A glutamate in a loop of heat shock protein 15, from Pseudomonadota, offers a binder both a negative charge and an accessible stretch of backbone. A pair of leucines and a short helix extend this site, which is approached here by a nanobody. All structures and binding changes below come from computation, not experiment.

Target sequence: MAPRPDTTPAEPAGAVRADVWLWAARFFKTRSLAKRAIAGGKVGVNGGPCKPARMLHAGDRLEVSRGEERFEIEVLLLAEQRGPASVAQTLYRESAESRAAREAARQQRRLAGAVPAPSSRPDKHARRELMRLKERN

Starting nanobody: QLQLVESGGGLVQAGGSLRLSCTASGSTRNMGWFRQGPGKEREFVAVIRRDGSVTYYVDSVKGRFTISRDNAKNTLYLQMNSLKSEDTAVYYCAAQGPGSNRALAYWGKGTRVTVSS

The two are predicted to dock like this:
């Protein structure tokens, strides 16, 4: 016997694990990498911490750090399988502010890399010297 | 096995309009339009849920294109107005089948839209 004839058909199940969804949305190449990123504090949900088994819903807001990039996104659709990149883009919307901030940070990293640095990461002094050179132009 | 068939593509002058259709052989959940321009990667255009709500439009078509669907006919539509040369592409219909946990797993073969100046 069917319990209800009136079913809202928009989304399956209403929730998907965070590690699965992040993999399906192509933020991480494998589910294991997504799980490790969550455990390492690289993912926030609605302003709070995230566990790998955390269930995501449409409308949730995520902060995702991947390498040197940080994404601020809204979950739009749920999926438990990974598809091509164009389909993955349908699963979320990144804010205009987040896109602009990522581009600005990318440009800043390129400028910092143009100054000879003594270590694997630029120090504060090298960054200030680069800014002084830029300002003279 | 869900099948999708697009129609309505063609040659149109810049500033003109076209309406694309996509008929599915059965029930669907989310449906969307995608396009691939010459030498470009495929990009999404818009996705519409079964209840008729739209997730969002890609910025380049916002205000010019309207996605809609008729669930009784298993048909998805794309009304394209104020067409520009950069809208030239093969347009694909995609759908999520009933009971599927994969987003937009079924694809049509595409319909060609050419916008001339």
């Amino acid at each position: 016997m069917a319990p209800r004839p009136d079913t809202t058909p928009a989304e399956p199940a209403g929730a998907v694990r965070a590690d699965v969804w992040l993999w399906a949305a192509r933020f991480f190449k494998t589910r294991s990498l997504a799980k490790r990123a969550i455990a390492g504090g690289k993912v926030g949900v609605n302003g709070g911490p995230c566990k790998p088994a955390r269930m995501l819903h449409a409308g949730d807001r995520l902060e995702v750090s991947r390498g040197e990039e940080r994404f601020e996104i809204e979950v739009l659709l749920l999926a438990e399988q990974r598809g091509p990149a164009s389909v993955a883009q349908t699963l979320y919307r990144e804010s205009a502010e987040s896109r602009a901030a990522r581009e600005a940070a990318r440009q800043q990293r390129r400028l910092a890399g143009a100054v000879p640095a003594p270590s694997s990461r630029p120090d504060k002094h090298a960054r200030r010297e680069l800014m002084r050179l830029k300002e003279r132009n | 096995q869900l099948q999708l068939v697009e129609s309505g593509g063609g040659l149109v002058q810049a500033g003109g309009s076209l309406r694309l259709s996509c008929t599915a052989s059965g029930s669907t959940r989310n449906m969307g339009w995608f396009r691939q321009g010459p030498g470009k990667e495929r990009e999404f255009v818009a996705v519409i849920r079964r209840d008729g709500s739209v997730t969002y439009y890609v910025d380049s078509v916002k205000g010019r294109f309207t996605i809609s669907r008729d669930n009784a006919k298993n048909t998805l539509y794309l009304q394209m107005n104020s067409l520009k040369s950069e809208d030239t592409a093969v347009y694909y219909c995609a759908a999520q089948g009933p009971g599927s946990n994969r987003a937009l797993a079924y694809w049509g073969k595409g319909t060609r839209v050419t916008v001339s100046s």

Numbering runs sequentially along each chain, not by an antibody scheme. Every replacement is in the binder, and each variant is compared with its parent, the best design so far.

## Isoleucine at 49

Binder R49 forms a salt bridge with target E11 and a hydrogen bond to the backbone of target L76. What does R49I do?

It is predicted to weaken binding greatly, and the nanobody can no longer be placed reliably. Isoleucine might seem suited to a leucine patch, but its side chain offers neither charge nor a hydrogen bond donor, which probably matters here.

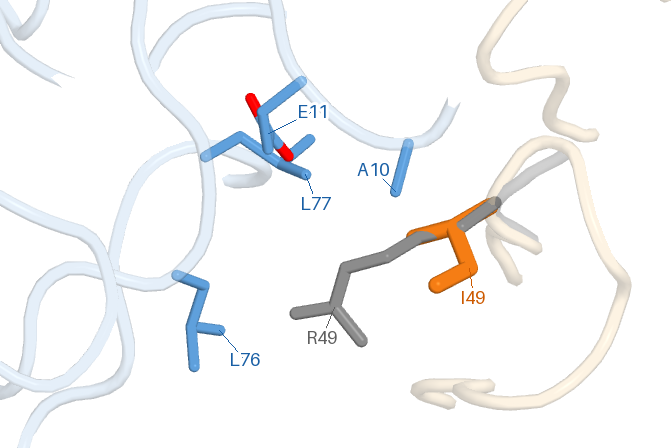
R49I laid onto the parent's pose, with the old side chain gray, the new one orange and target E11, L76 and L77 blue. These views use one predicted model apiece and draw its polar contacts as dashes; the discussion ignores those that don't recur across predictions.

## Isoleucine at 102

Binder R102 rests against target Q81. How does R102I fare?

Predicted binding is sharply reduced, and no dependable pose emerges. A short, branched hydrocarbon may be a poor partner for this polar part of the target.

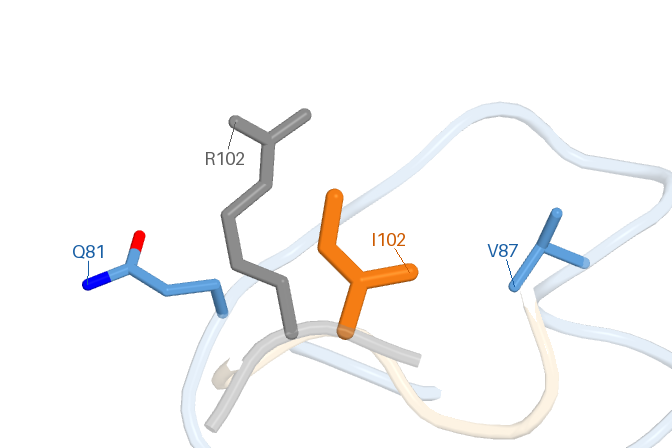
R102I with target Q81 and V87.

## Methionine at 100

Binder S100 only grazes target P12. What happens with the longer side chain of S100M?

The replacement is computed to be very unfavorable, leaving the binding geometry uncertain. So faint a contact does not explain the loss, though the binder's loop may need a small or polar residue here.

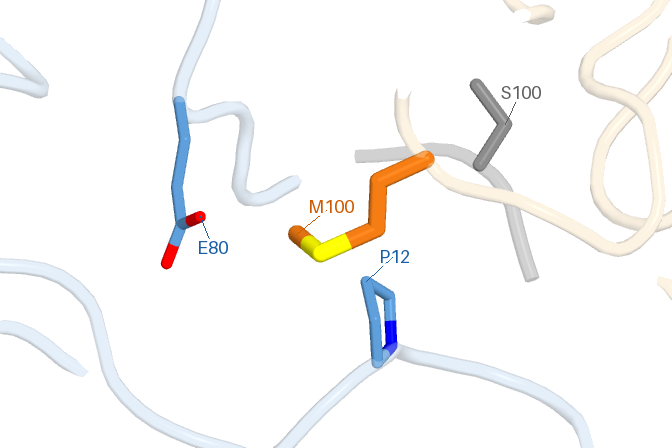
S100M laid onto the parent's pose, with target P12 and E80.

## Leucine at 101

Binder N101 lies against target E80, pairing with it backbone to backbone and making a further hydrogen bond. What follows from N101L?

The modelled interface deteriorates badly, with no trustworthy pose. Leucine could in principle keep the backbone pairing, but a purely nonpolar side chain is probably costly beside a carboxylate.

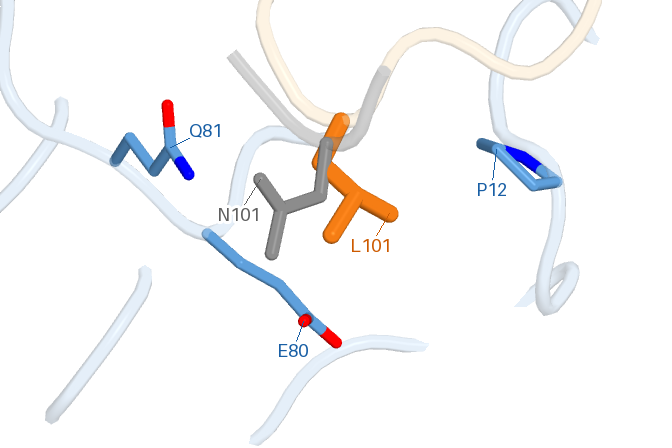
N101L with target P12, E80 and Q81.

## Lysine at 101

What if the same asparagine, hydrogen bonded to target E80, is replaced through N101K?

This is predicted to strengthen binding, and the variant becomes the parent. K101 keeps the backbone pairing and packing with E80 without the extra hydrogen bond. Elsewhere, binder R29 leaves target P12, and binder Y56 loses its bond to the target's Q89 backbone. Positive charge near the glutamate plausibly helps, although no salt bridge appears.

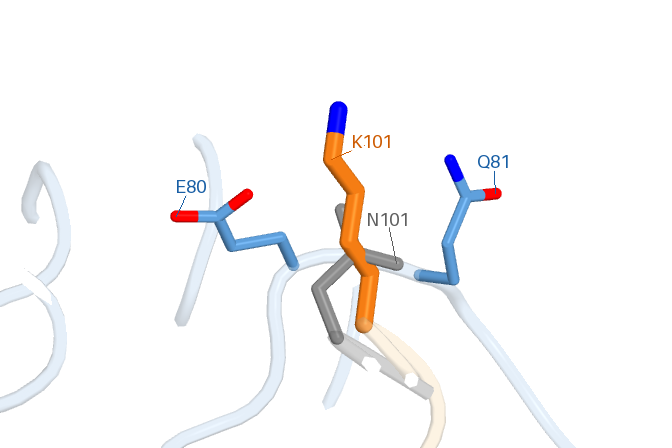
N101K with target E80 and Q81.

## Positions 47, 55, 56 and 104

Binder V47 touches target T90, while T55 meets the target's L76 and L77, Y56 its L76 and R93, and L104 its V87. What comes of combining V47I, T55I, Y56W and L104N?

Together they are predicted to diminish binding severely, and no clear pose remains. The larger side chains may crowd the interface, or asparagine may suit V87 poorly, but these effects cannot be separated.

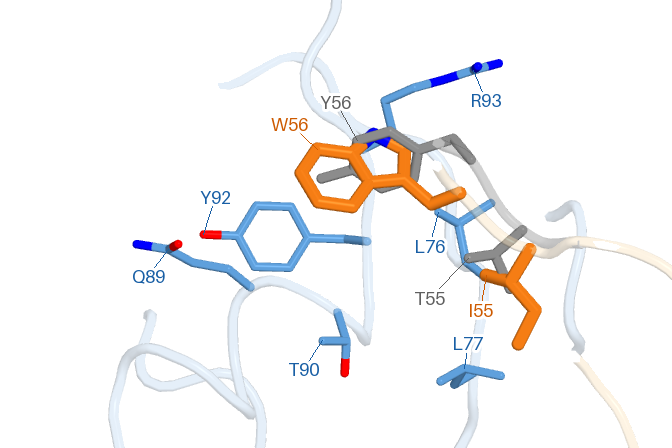
Y56W and T55I laid onto the parent's pose, with target L76, L77 and R93.

## Threonine at 54

Binder V54 has no lasting contact with the target. Does V54T, which trades a methyl for a hydroxyl, make a difference?

Predicted binding is greatly reduced. The nanobody shifts, bringing its N30 and V47 against target L77, while its T55 leaves both target leucines and its R49 loses the bond to the L76 backbone. T54 itself still makes no stable contact, so the effect seems indirect.

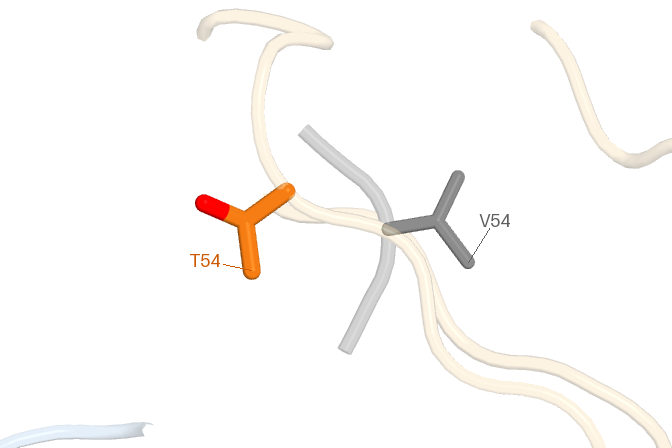
V54T, with the parent laid onto the new pose and no target residue near enough to draw.

## Positions 49, 56, 101 and 104

Binder R49 bonds to the target's L76 backbone, Y56 touches its L76 and R93, K101 pairs with its E80, and L104 meets its V87. How do R49K, Y56M, K101V and L104I work out?

The set is computed to be highly unfavorable and yields no reliable placement. Valine at 101 recalls the nonpolar leucine tried there, though any of these replacements could contribute.

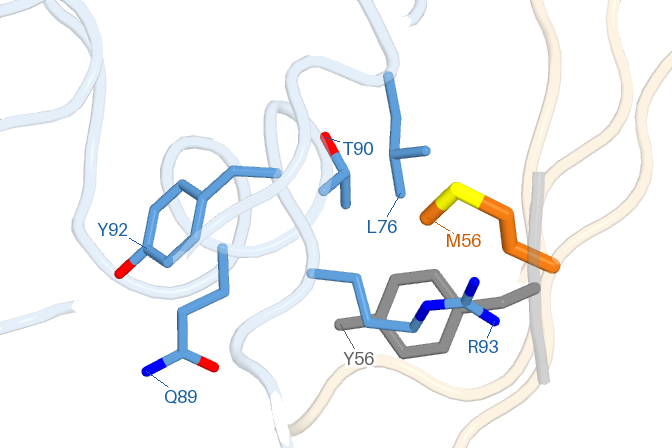
Y56M laid onto the parent's pose, with target L76, Q89 and R93.

## Positions 49, 53, 101 and 102

Binder R49, K101 and R102 engage target L76, E80 and Q81 respectively, while S53 has no regular partner. What is the effect of R49I, S53G, K101T and R102Q?

The modelled interface deteriorates steeply, and the pose is unresolved. R49I was already costly alone, and removing so much positive charge near the target's glutamates may add to the damage.

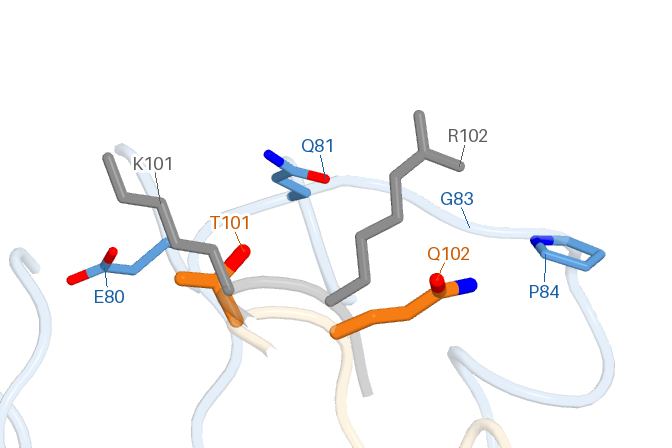
K101T and R102Q with target E80, Q81, G83 and P84.

## Positions 49, 56, 102 and 104

Binder R49 and Y56 share target L76, with Y56 also reaching target R93, while R102 and L104 touch target Q81 and V87. Where do R49L, Y56D, R102T and L104R lead?

They are predicted to weaken binding drastically, with no credible pose. Plausible causes include losing both arginines and placing a charge against the nonpolar V87.

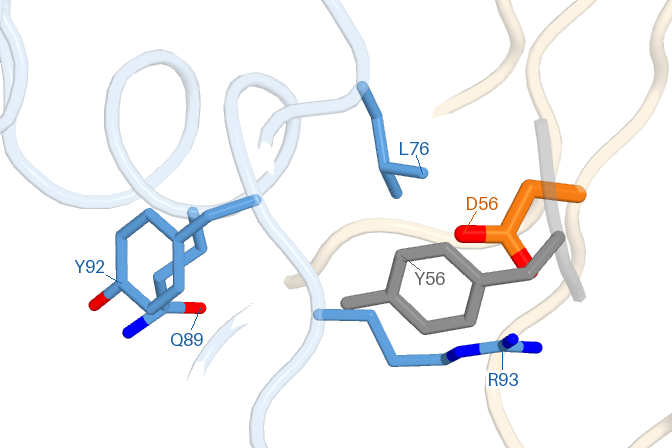
Y56D laid onto the parent's pose, with target L76, Q89, Y92 and R93.

## Positions 50, 55, 56 and 102

Binder R50 now lacks a stable contact, whereas T55 touches the target's L76 and L77, Y56 its L76 and R93, and R102 its Q81. What about R50Y, T55D, Y56K and R102H?

Predicted binding is improved, and all four are carried forward. In a shifted pose, K56 lies along target L76 and bonds to the backbone of target Q89 and Y92. D55 makes a backbone hydrogen bond with target R93, H102 stays on Q81, and Y50 brushes target P9 and E11. Binder N30 and V54 reach the leucines, while R49 loses its backbone bond. Lysine may fit because its hydrocarbon stem covers leucine while its amine reaches carbonyls, but its contribution is not isolated.

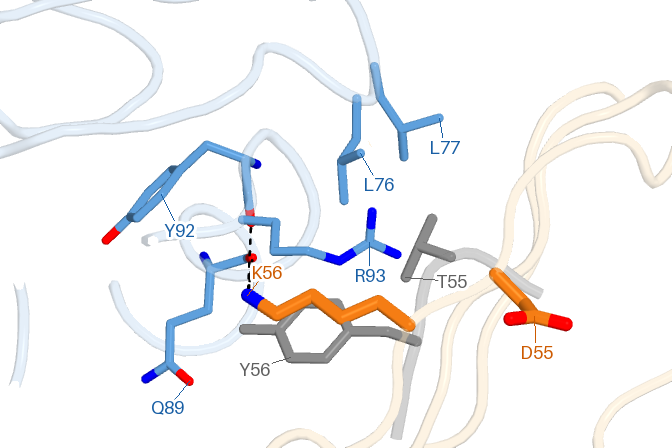
Y56K and T55D with target L76, Q89, Y92 and R93.

## Positions 28, 49, 54 and 100

Binder R49 now leans on target L77 and V54 on target L76, while T28 and S100 have no settled contacts. What do T28H, R49W, V54W and S100T bring?

The combination is computed to be strongly unfavorable. Both tryptophans reach target A58, but the nanobody moves: its F34 leaves target S86 and V87, and its F44 leaves T90. Binder K56 gains a salt bridge to target E74 yet approaches the like charge of R93. The new packing apparently fails to repay the loosened hold on the helix.

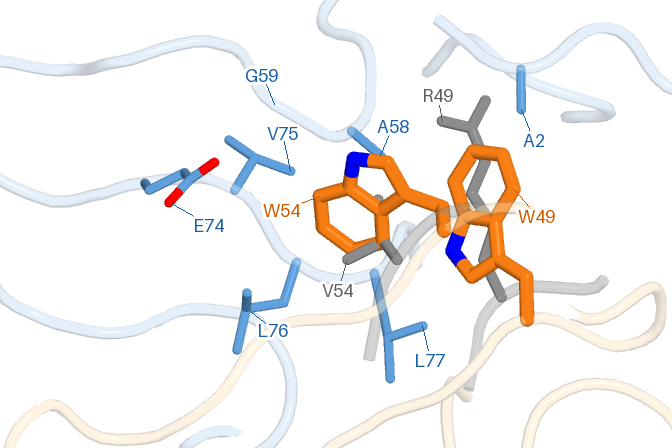
R49W and V54W with target A58, E74, L76 and L77.

## Revisiting 50, 55, 56 and 102

Binder Y50 skims target P9 and E11, D55 and K56 hydrogen bond with target R93, Q89 and Y92, and H102 touches target Q81. How do Y50W, D55T, K56Y and H102I compare?

They are predicted to diminish binding markedly. The pose shifts, with W50 against target T8, Y56 against target L76 and R93, and I102 still on Q81. The hydrogen bonds from 55 and 56 vanish, suggesting that packing alone is a poor substitute.

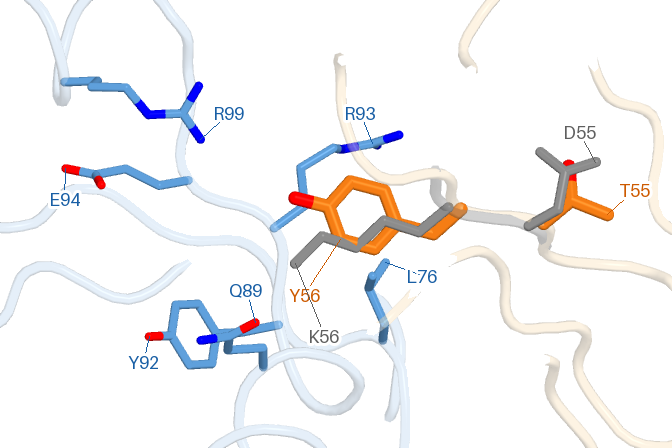
K56Y and D55T with target L76, Q89, Y92 and R93.

## Positions 51, 52, 54 and 97

Of binder D51, G52, V54 and G97, only V54 consistently touches the target, at L76. What results from D51S, G52D, V54T and G97A?

The modelled interface improves, making this variant the parent. T54 stays on L76, and the other new residues make no lasting contact. As the pose adjusts, binder R49 regains its bond to the L76 backbone and binder F44 meets target Q89, so the benefit may be indirect. V54T was harmful alone in an earlier parent, so either its effect depends on context or its companions outweigh it.

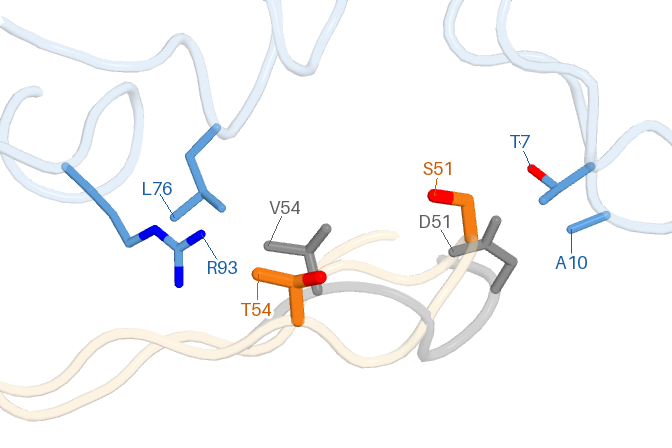
V54T and D51S with target T7, A10, L76 and R93.

## Positions 29, 30, 101 and 104

Binder R29 now forms a salt bridge with target E11, N30 touches target L77, K101 pairs with the target's E80 and Q81 backbone, and L104 meets its T90. How does the complex respond to R29K, N30D, K101H and L104V?

Predicted binding is much reduced, and the nanobody's position is uncertain. Shorter side chains may not reach their partners, and aspartate may sit poorly against leucine.

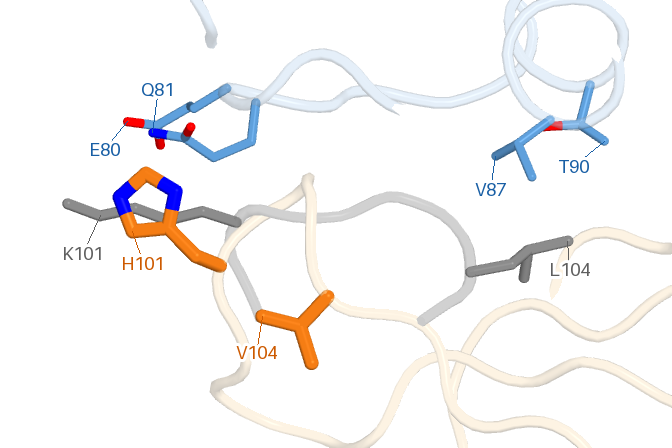
K101H and L104V laid onto the parent's pose, with target E80, Q81, V87 and T90.

## Positions 29, 54, 102 and 104

Binder R29, T54, H102 and L104 contact target E11, L76, Q81 and T90 respectively. What changes with R29Y, T54S, H102F and L104I?

The modelled interface deteriorates greatly, leaving no convincing pose. Tyrosine cannot keep the salt bridge and phenylalanine removes polarity beside Q81, either of which could contribute.

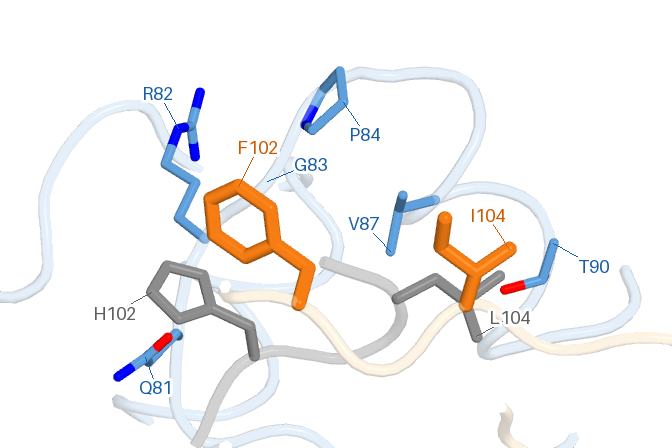
H102F and L104I with target Q81, V87 and T90.

## Positions 47, 49, 55 and 99

Binder V47 touches target T90, R49 covers target A58, L76 and L77, D55 bonds with target R93, and G99 has no fixed partner. What do V47I, R49K, D55P and G99R do?

They are predicted to weaken binding substantially. In a different pose, I47 meets target L77, K49 bonds to the L76 backbone and forms a salt bridge with target E11, and R99 grazes target T8. P55 loses R93, perhaps because proline constrains the backbone and lacks an amide hydrogen.

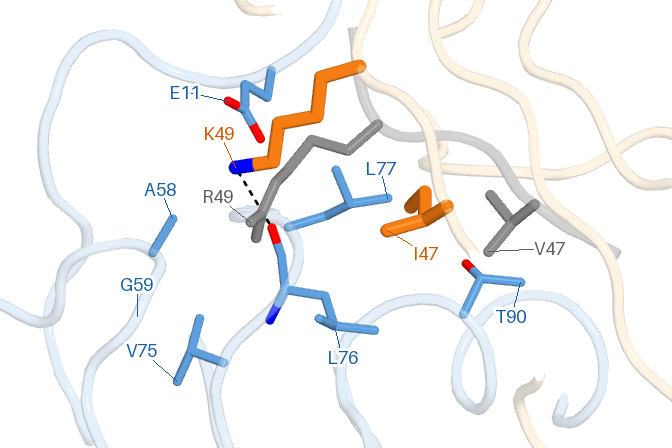
R49K and V47I with target E11, L76, L77 and T90.

The best design is therefore the parent carrying R50Y, D51S, G52D, V54T, T55D, Y56K, G97A, N101K and R102H. Its predicted binding is greatly improved over the start, with a confidently modelled interface.

Final nanobody: QLQLVESGGGLVQAGGSLRLSCTASGSTRNMGWFRQGPGKEREFVAVIRYSDSTDKYVDSVKGRFTISRDNAKNTLYLQMNSLKSEDTAVYYCAAQAPGSKHALAYWGKGTRVTVSS

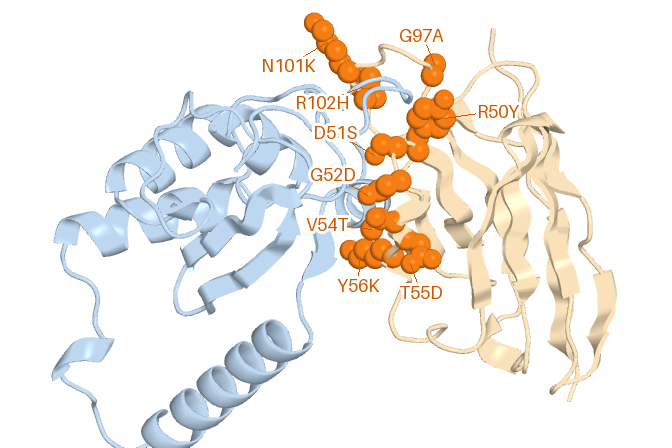
The final complex, with the target pale blue, the binder pale orange and side chains that differ from the start as orange spheres.

What does this target want? The predictions favor hydrogen bonds to its backbone, supported by packing. That means arginine at binder position 49 across target L76 and L77, lysine at 56 reaching target Q89 and Y92, and lysine at 101 pairing backbones with target E80 and Q81. They also favor aspartate at 55 beside target R93, a polar residue such as histidine at 102, and arginine at 29 facing target E11, although these are varied only in groups. Nonpolar binder residues F34, F44, V47, L104 and W107 cover the helix around target V87 and T90.

The predictions argue against nonpolar replacements at 49 and 100 through 102 and, less certainly, against proline at 55 or added bulk around the target's leucines. Even an attractive new contact is best avoided when it comes at the expense of the helix packing or the backbone bonds.